Designing a minibinder for 3-isopropylmalate dehydratase

The target is 3-isopropylmalate dehydratase from Flavobacteriales.

Target sequence: MKVTDLNGCQIEVTDLEQAIQITVEYKEYRHKDKGFSEFDKRQKVYWVDMYEKLKVIKEQLLTTKILQQ

Starting binder: NNLTKTQLNFVLAFARSSRITLKAFFRERGASEELVDEVGRMFSSLVQKALDAGELSQEVVNSLVEEVFKIGLERGAQ

Predicted complex (target, then binder):
Amino acid sequence: MKVTDLNGCQIEVTDLEQAIQITVEYKEYRHKDKGFSEFDKRQKVYWVDMYEKLKVIKEQLLTTKILQQ
Amino acid sequence: NNLTKTQLNFVLAFARSSRITLKAFFRERGASEELVDEVGRMFSSLVQKALDAGELSQEVVNSLVEEVFKIGLERGAQ
């Protein structure tokens, strides 16, 4: 499946659970040098958005699966 | 290195997002478009080298952000 990021790029996701785990890790990264705190904050916005999109897709897939049982 | 397809796609997305943010930081600080472009090309070159060496990771991308930022500041002061 594909997800569109905040930059308008489509990213192919072949393992949804792994993708969610990756975004959890990436959204929490902080450089040790606090001179990069604003850079890290902007990157967090990007990765939180990606995380939320992937979670919505997961919930939609689970809802569809339940309704087809 | 043994990245899954999903891991590879996401570390590359991380690098792309970092490049965009890095360029934006220089542009917002009044850097010339020539310097902004040079910063972006330098970052991409270093990311590609790490990828070719099988060493690309989130930590490497973030380390390259720091390195390129310092170089760009030095060149902007000239």

All structures and binding outcomes here are computed predictions, and none comes from an assay.

1. Q: The starting binder is the first incumbent. In its helix 1, Thr6 hydrogen-bonds to target Thr14 and Asp15, and Ser18 to target Gln43; in helix 3, Glu66 touches target His31 and Phe36. What follows from Thr6 to Ser, Ser18 to Thr and Glu66 to Met? A: Predicted affinity is far lower. Positions 18 and 66 keep their partners, but Ser6 loses its hydrogen bonds and packing. Threonine's methyl may hold its hydroxyl in place, though no replacement is isolated.

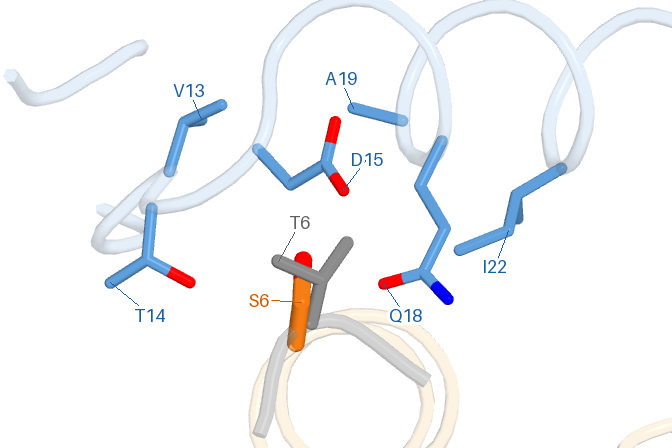
Thr6 to Ser near target Thr14, Asp15 and Gln18, with the old side chain gray, the new orange and target residues blue. These views use one predicted model apiece and draw its polar contacts as dashes; a bond that most other predictions lack is treated as absent in the text.

2. Q: Binder Phe14 (helix 1) rests against target Tyr26 and Trp47, Ser18 bonds to target Gln43, and Val65 (helix 3) meets target Phe36 and Phe39. How do Phe14 to Ile, Ser18 to Trp and Val65 to Thr fare? A: The candidate ranks far worse. Ile14 keeps only Trp47, Trp18 trades its hydrogen bond for packing, and Thr65 disengages. Any of these losses could contribute.

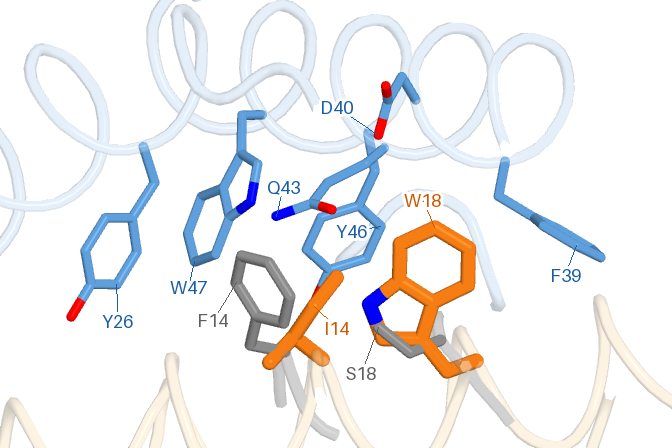
Ser18 to Trp and Phe14 to Ile near target Tyr26, Phe39, Gln43 and Trp47.

3. Q: In helix 1, binder Ala24 grazes target Arg42 and Phe25 contacts target Glu38, Phe39 and Arg42; in helix 3, Phe69 touches target Phe36. What about Ala24 to Ile, Phe25 to Tyr and Phe69 to Arg? A: This better predicted binder becomes the incumbent. Ile24 packs against Arg42, Tyr25 largely withdraws, and Arg69 keeps Phe36 while adding target Gly35 and a salt bridge to target Asp33. The charge pair and new packing plausibly help, but their shares are unknown.

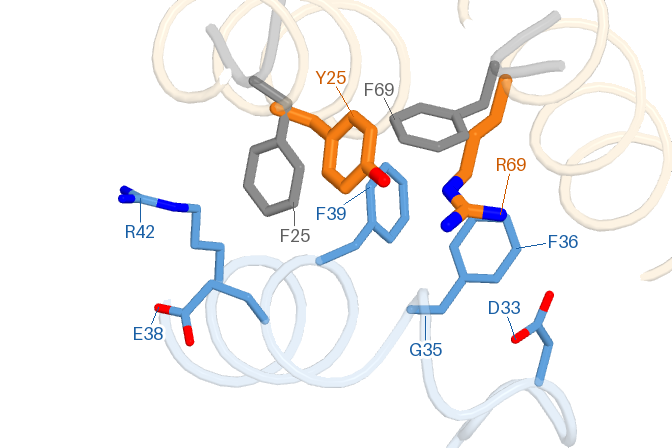
Phe69 to Arg and Phe25 to Tyr near target Asp33, Phe36, Phe39 and Arg42.

4. Q: In helix 1, binder Lys5 pairs with target Glu12 and Arg16 brushes target Cys9 and Ile11; Val65 lies against target Phe36 and Phe39. What comes of Lys5 to Arg, Arg16 to Tyr and Val65 to Ile? A: They are predicted to weaken binding greatly. Arg5 and Ile65 keep their partners, and Tyr16 meets target Asn7 and Cys9, so the contacts leave the drop unexplained.

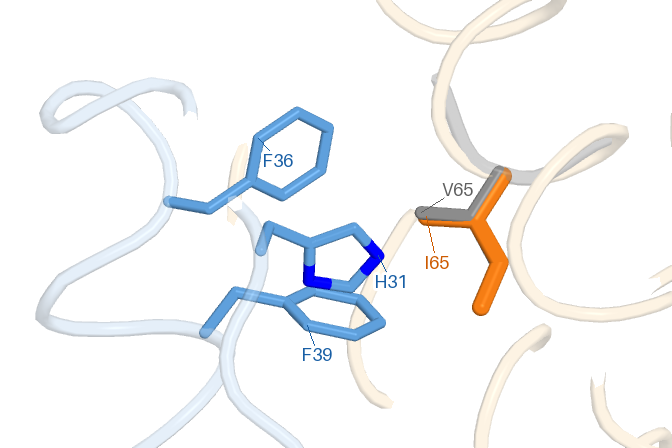
Val65 to Ile beside target His31, Phe36 and Phe39.

5. Q: Binder Gln58, in helix 3, leans on target Tyr26. What does Gln58 to Lys do? A: Predicted affinity is lower. Lys58 retains Tyr26 and gains a salt bridge to target Glu25, so contacts alone give no reason. Partly burying a charge may cost more than the bridge repays.

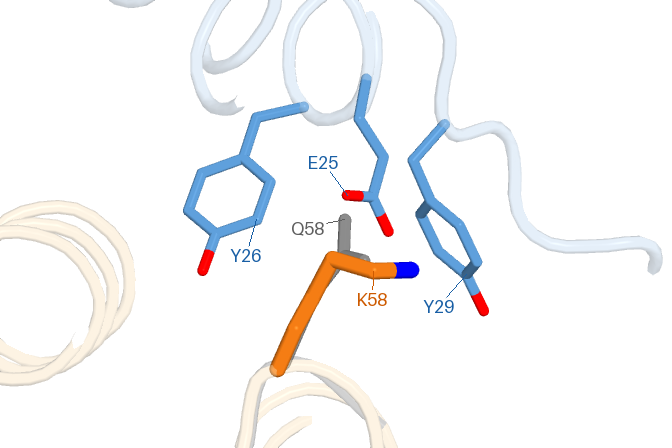
Gln58 to Lys beside target Glu25, Tyr26 and Tyr29.

6. Q: Binder Gln7 (helix 1) touches target Gln18, Ser18 bonds to target Gln43, and Val65 meets target Phe36 and Phe39. How do Gln7 to Arg, Ser18 to Thr and Val65 to Thr compare? A: The candidate ranks worse. Arg7 shifts to target Ile22 and Glu25, while both threonines keep the old contacts. A polar hydroxyl against the aromatic rings at position 65 is one possible cost.

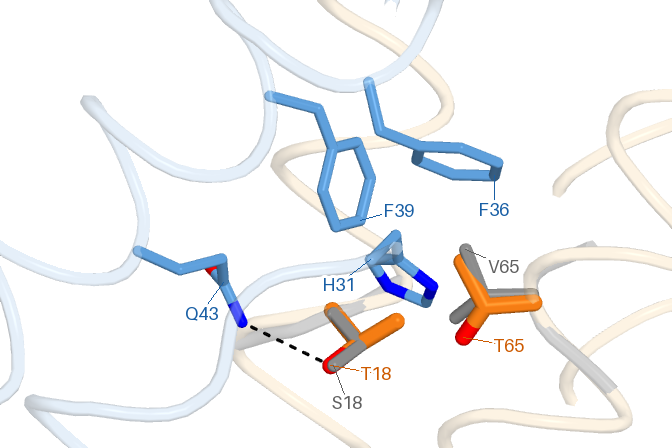
Val65 to Thr and Ser18 to Thr near target His31, Phe36, Phe39 and Gln43.

7. Q: Binder Lys5 and Arg69 form salt bridges with target Glu12 and Asp33, while Arg16 skims target Cys9 and Ile11. What happens with Lys5 to Glu, Arg16 to Gly and Arg69 to Asn? A: The result is a poorer predicted binder. Glu5 still touches target Thr14, Asn69 touches target Phe36, and Gly16 makes no lasting contact. Both bridges vanish, a likely reason for the decline.

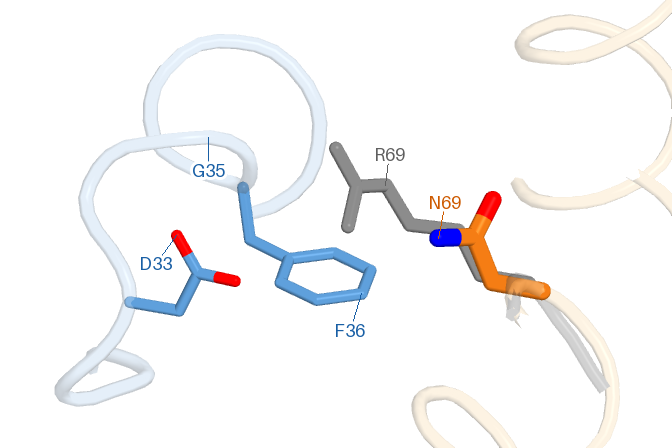
Arg69 to Asn beside target Asp33, Gly35 and Phe36.

8. Q: Binder Gln7 touches target Gln18, Glu28 (helix 1) pairs with target Arg42, and Val65 contacts target Phe36 and Phe39. What of Gln7 to Ala, Glu28 to Phe and Val65 to Ile? A: Predicted affinity is much lower. Ala7 scarcely reaches the target and Phe28 disengages, while Ile65 keeps its partners. The lost salt bridge may matter, though Ile65 also appears in candidate 4.

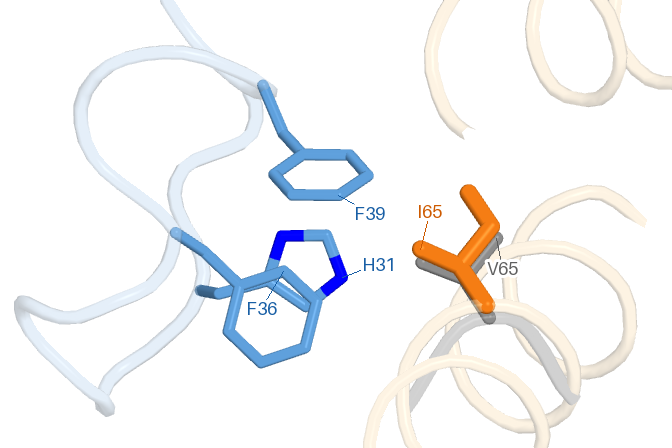
Val65 to Ile near target His31, Phe36 and Phe39.

9. Q: Binder Gln7, Leu22 (helix 1) and Asn62 (helix 3) touch target Gln18, Phe39 and Tyr29, respectively. How do Gln7 to Ser, Leu22 to Trp and Asn62 to Gln fare? A: The candidate ranks far worse. Trp22 adds target Phe36 and Gln62 bonds to target His31, but Ser7 retreats, and binder Thr6 and Thr21 lose some packing. The bulky indole may disturb how helix 1 sits.

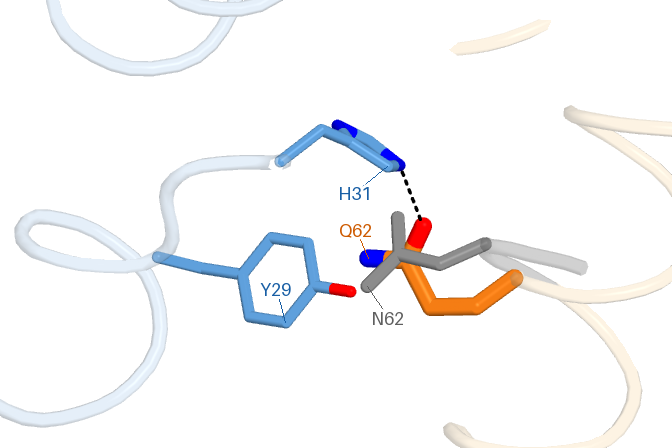
Asn62 to Gln beside target Tyr29 and His31.

10. Q: Binder Thr4, in the opening loop, bonds to and packs against target Gln18, which Gln7 also touches; Asn9 (helix 1) bonds to target Glu12's backbone. What follows from Thr4 to Ser, Gln7 to Glu and Asn9 to Ser? A: They are predicted to weaken binding. Both serines keep their hydrogen bonds and Glu7 bonds to Gln18, but position 4's packing and binder Lys5's salt bridge disappear. These losses may outweigh the gain.

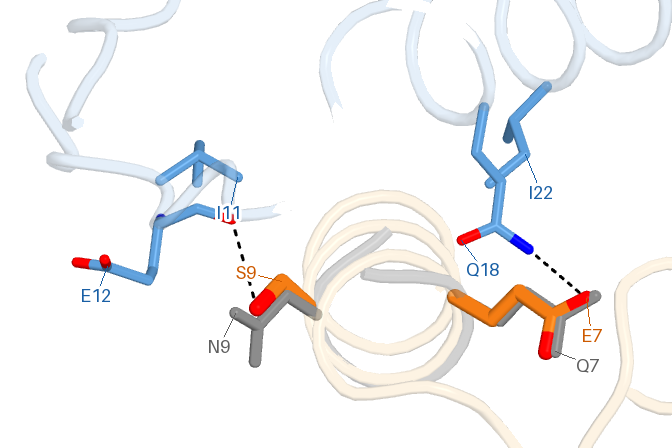
Gln7 to Glu and Asn9 to Ser near target Glu12, Gln18 and Ile22.

11. Q: Binder Phe14 lies against target Tyr26 and Trp47. What does Phe14 to Asp do? A: It is predicted to strengthen binding, and the candidate becomes the incumbent. Asp14 gives up Tyr26 but hydrogen-bonds to target Gln43 and Trp47, while helix 3 gains contact with target His31. The carboxylate probably satisfies amide and indole NH donors that a phenyl ring leaves unpaired.

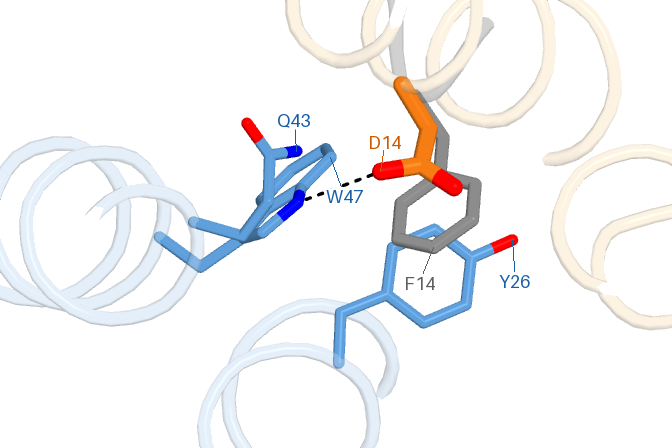
Phe14 to Asp beside target Tyr26, Gln43 and Trp47.

12. Q: Binder Phe10 (helix 1) nestles among target residues including Ile11, Val13, Ile22, Trp47 and Leu54; binder Asn62 and Glu66 both contact target His31. What about Phe10 to Glu, Asn62 to Gly and Glu66 to Lys? A: This is a far poorer predicted binder, and no reliable bound arrangement emerges. A charge in the hydrophobic pocket is a likely cause, although glycine could also loosen helix 3.

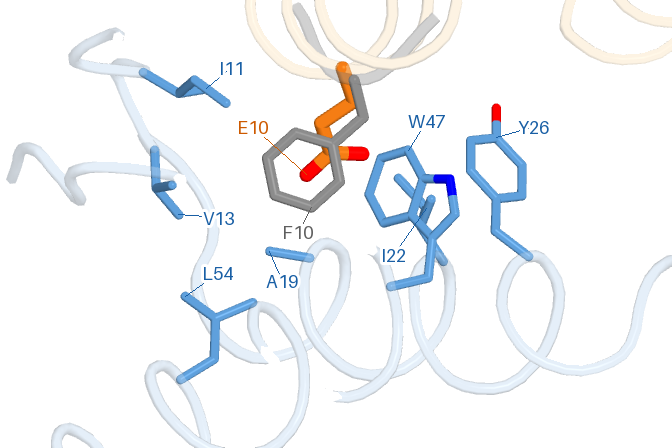
Phe10 to Glu, overlaid on the incumbent's pose, among target Ile11, Val13, Ile22 and Trp47.

13. Q: Binder Thr21 (helix 1) touches target Phe39 and Arg42 and hydrogen-bonds to target Gln43. How does Thr21 to Asp compare? A: It ranks about the same, and the incumbent stays. Asp21 keeps the packing without the hydrogen bond, suggesting that this bond is dispensable.

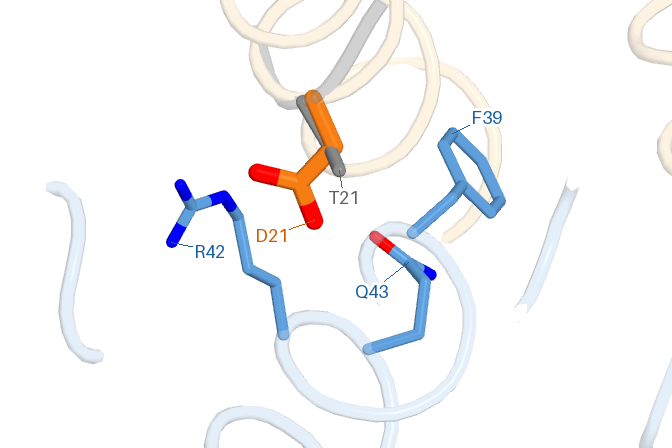
Thr21 to Asp beside target Phe39, Arg42 and Gln43.

14. Q: Binder Gln58 rests on target Tyr26. What comes of Gln58 to Phe? A: Predicted affinity is lower. Phe58 also reaches target Ile22 and Trp47, but binder Asp14 loses its bond to Trp47, and binder Gln7 and Phe10 lose some packing. The ring may crowd its neighbors.

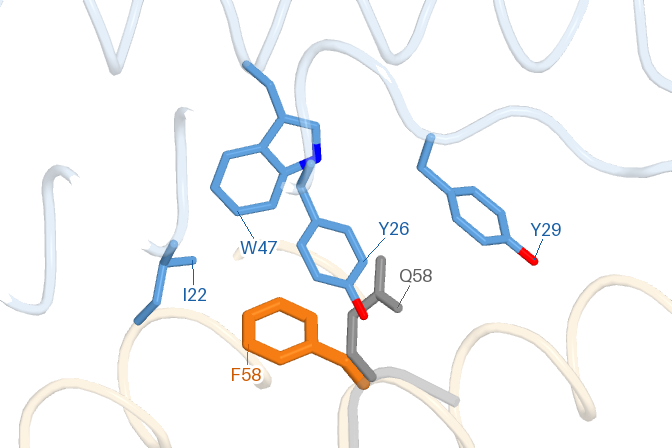
Gln58 to Phe among target Ile22, Tyr26, Tyr29 and Trp47.

15. Q: Binder Leu22 contacts target Phe39. What does Leu22 to Ile do? A: Predicted affinity is essentially unchanged, and leucine stays. Isoleucine meets the same ring, so either aliphatic shape seems adequate.

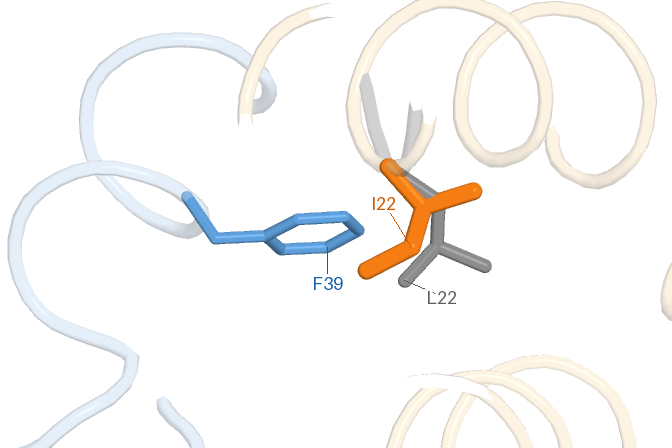
Leu22 to Ile beside target Phe39.

16. Q: Binder Thr4 engages target Gln18, Lys5 pairs with target Glu12, and Val65 touches target His31, Phe36 and Phe39. What happens with Thr4 to Asn, Lys5 to Asn and Val65 to Phe? A: The candidate ranks much worse. Asn4 keeps only the hydrogen bond, Asn5 forfeits the salt bridge, and Phe65 loses His31. Lost charge pairing and added bulk may both contribute.

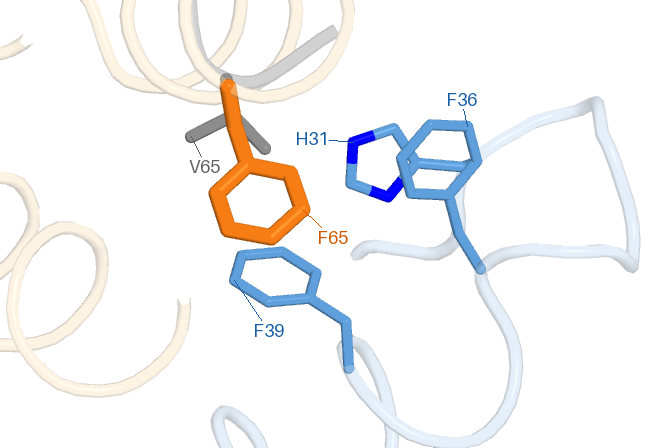
Val65 to Phe beside target His31, Phe36 and Phe39.

17. Q: Binder Ile20, in helix 1, lies against target Asn7. How does Ile20 to Asn fare? A: It is a comparable predicted binder and is not carried forward. Asn20 only grazes Asn7, suggesting that this contact contributes little.

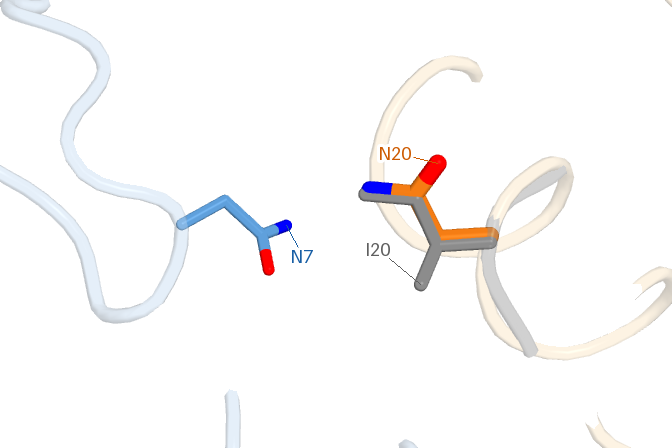
Ile20 to Asn beside target Asn7.

18. Q: Binder Gln7 touches target Gln18 and Ile22, Ile20 meets target Asn7, and Thr21 engages target Phe39, Arg42 and Gln43. What of Gln7 to Arg, Ile20 to Ala and Thr21 to Asn? A: The candidate ranks roughly level, leaving the incumbent in place. Arg7 trades Gln18 for a salt bridge to target Glu25, Ala20 loses contact, and Asn21 preserves threonine's interactions. The effects may be small or may cancel.

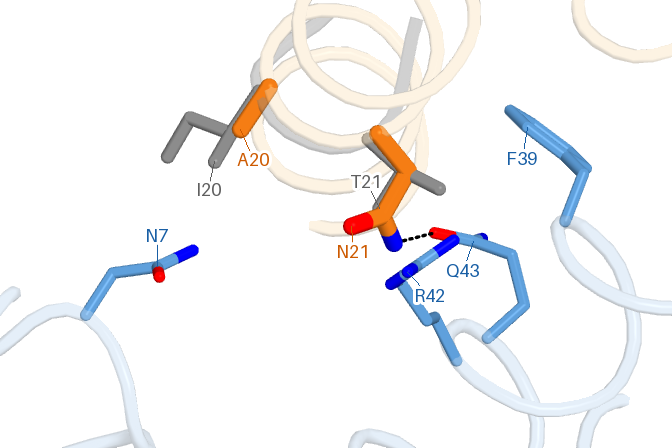
Thr21 to Asn and Ile20 to Ala near target Asn7, Phe39, Arg42 and Gln43.

19. Q: Binder Thr21 bonds to target Gln43 and touches target Phe39 and Arg42. What follows from Thr21 to Gln? A: Predicted affinity holds about steady, and threonine stays. Gln21 packs against the same residues without the hydrogen bond, again suggesting a tolerant position.

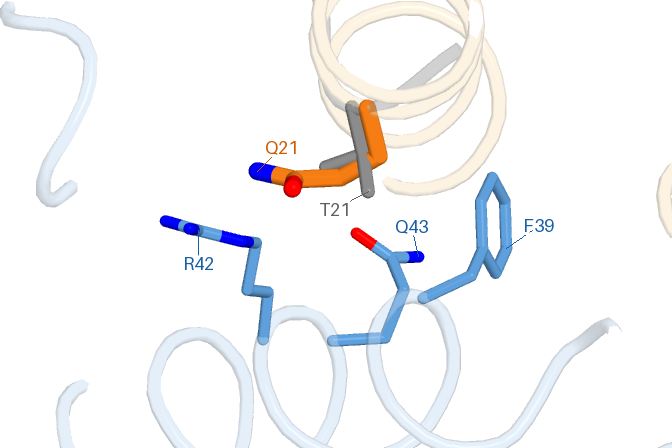
Thr21 to Gln beside target Phe39, Arg42 and Gln43.

The best design is candidate 11, carrying Phe14 to Asp, Ala24 to Ile, Phe25 to Tyr and Phe69 to Arg. It ranks far better than the start, and its interface is predicted with confidence.

Final binder: NNLTKTQLNFVLADARSSRITLKIYFRERGASEELVDEVGRMFSSLVQKALDAGELSQEVVNSLVEEVRKIGLERGAQ

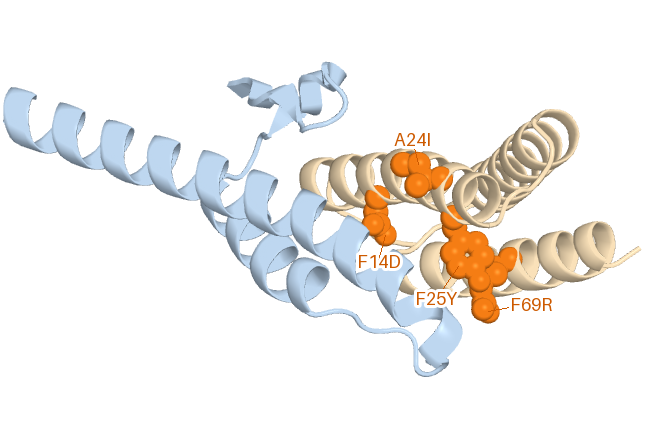
The final complex, with the target pale blue, the binder pale orange and side chains that differ from the start as orange spheres.

The predictions favor a binder whose helix 1 places Phe10 in the target's hydrophobic pocket and a hydrogen-bond acceptor, Asp14, beside target Gln43 and Trp47. Asp14 is the only gain traced to a single replacement. Grouped replacements suggest keeping binder Thr4 and Thr6 for hydrogen bonding and packing, a small hydroxyl at 18, and compact, nonpolar Val65 against target Phe36 and Phe39. They also support binder Ile24 against target Arg42, and complementary charges, with binder Lys5, Glu28 and Arg69 facing target Glu12, Arg42 and Asp33.

Binder positions 20 and 21 appear tolerant, and 22 accepts leucine or isoleucine. The predictions disfavor lysine or phenylalanine at 58, despite their added contacts. Less certainly, because each comes with other replacements, they disfavor a charge at 10, tryptophan at 18 or 22, and larger or more polar side chains at 65.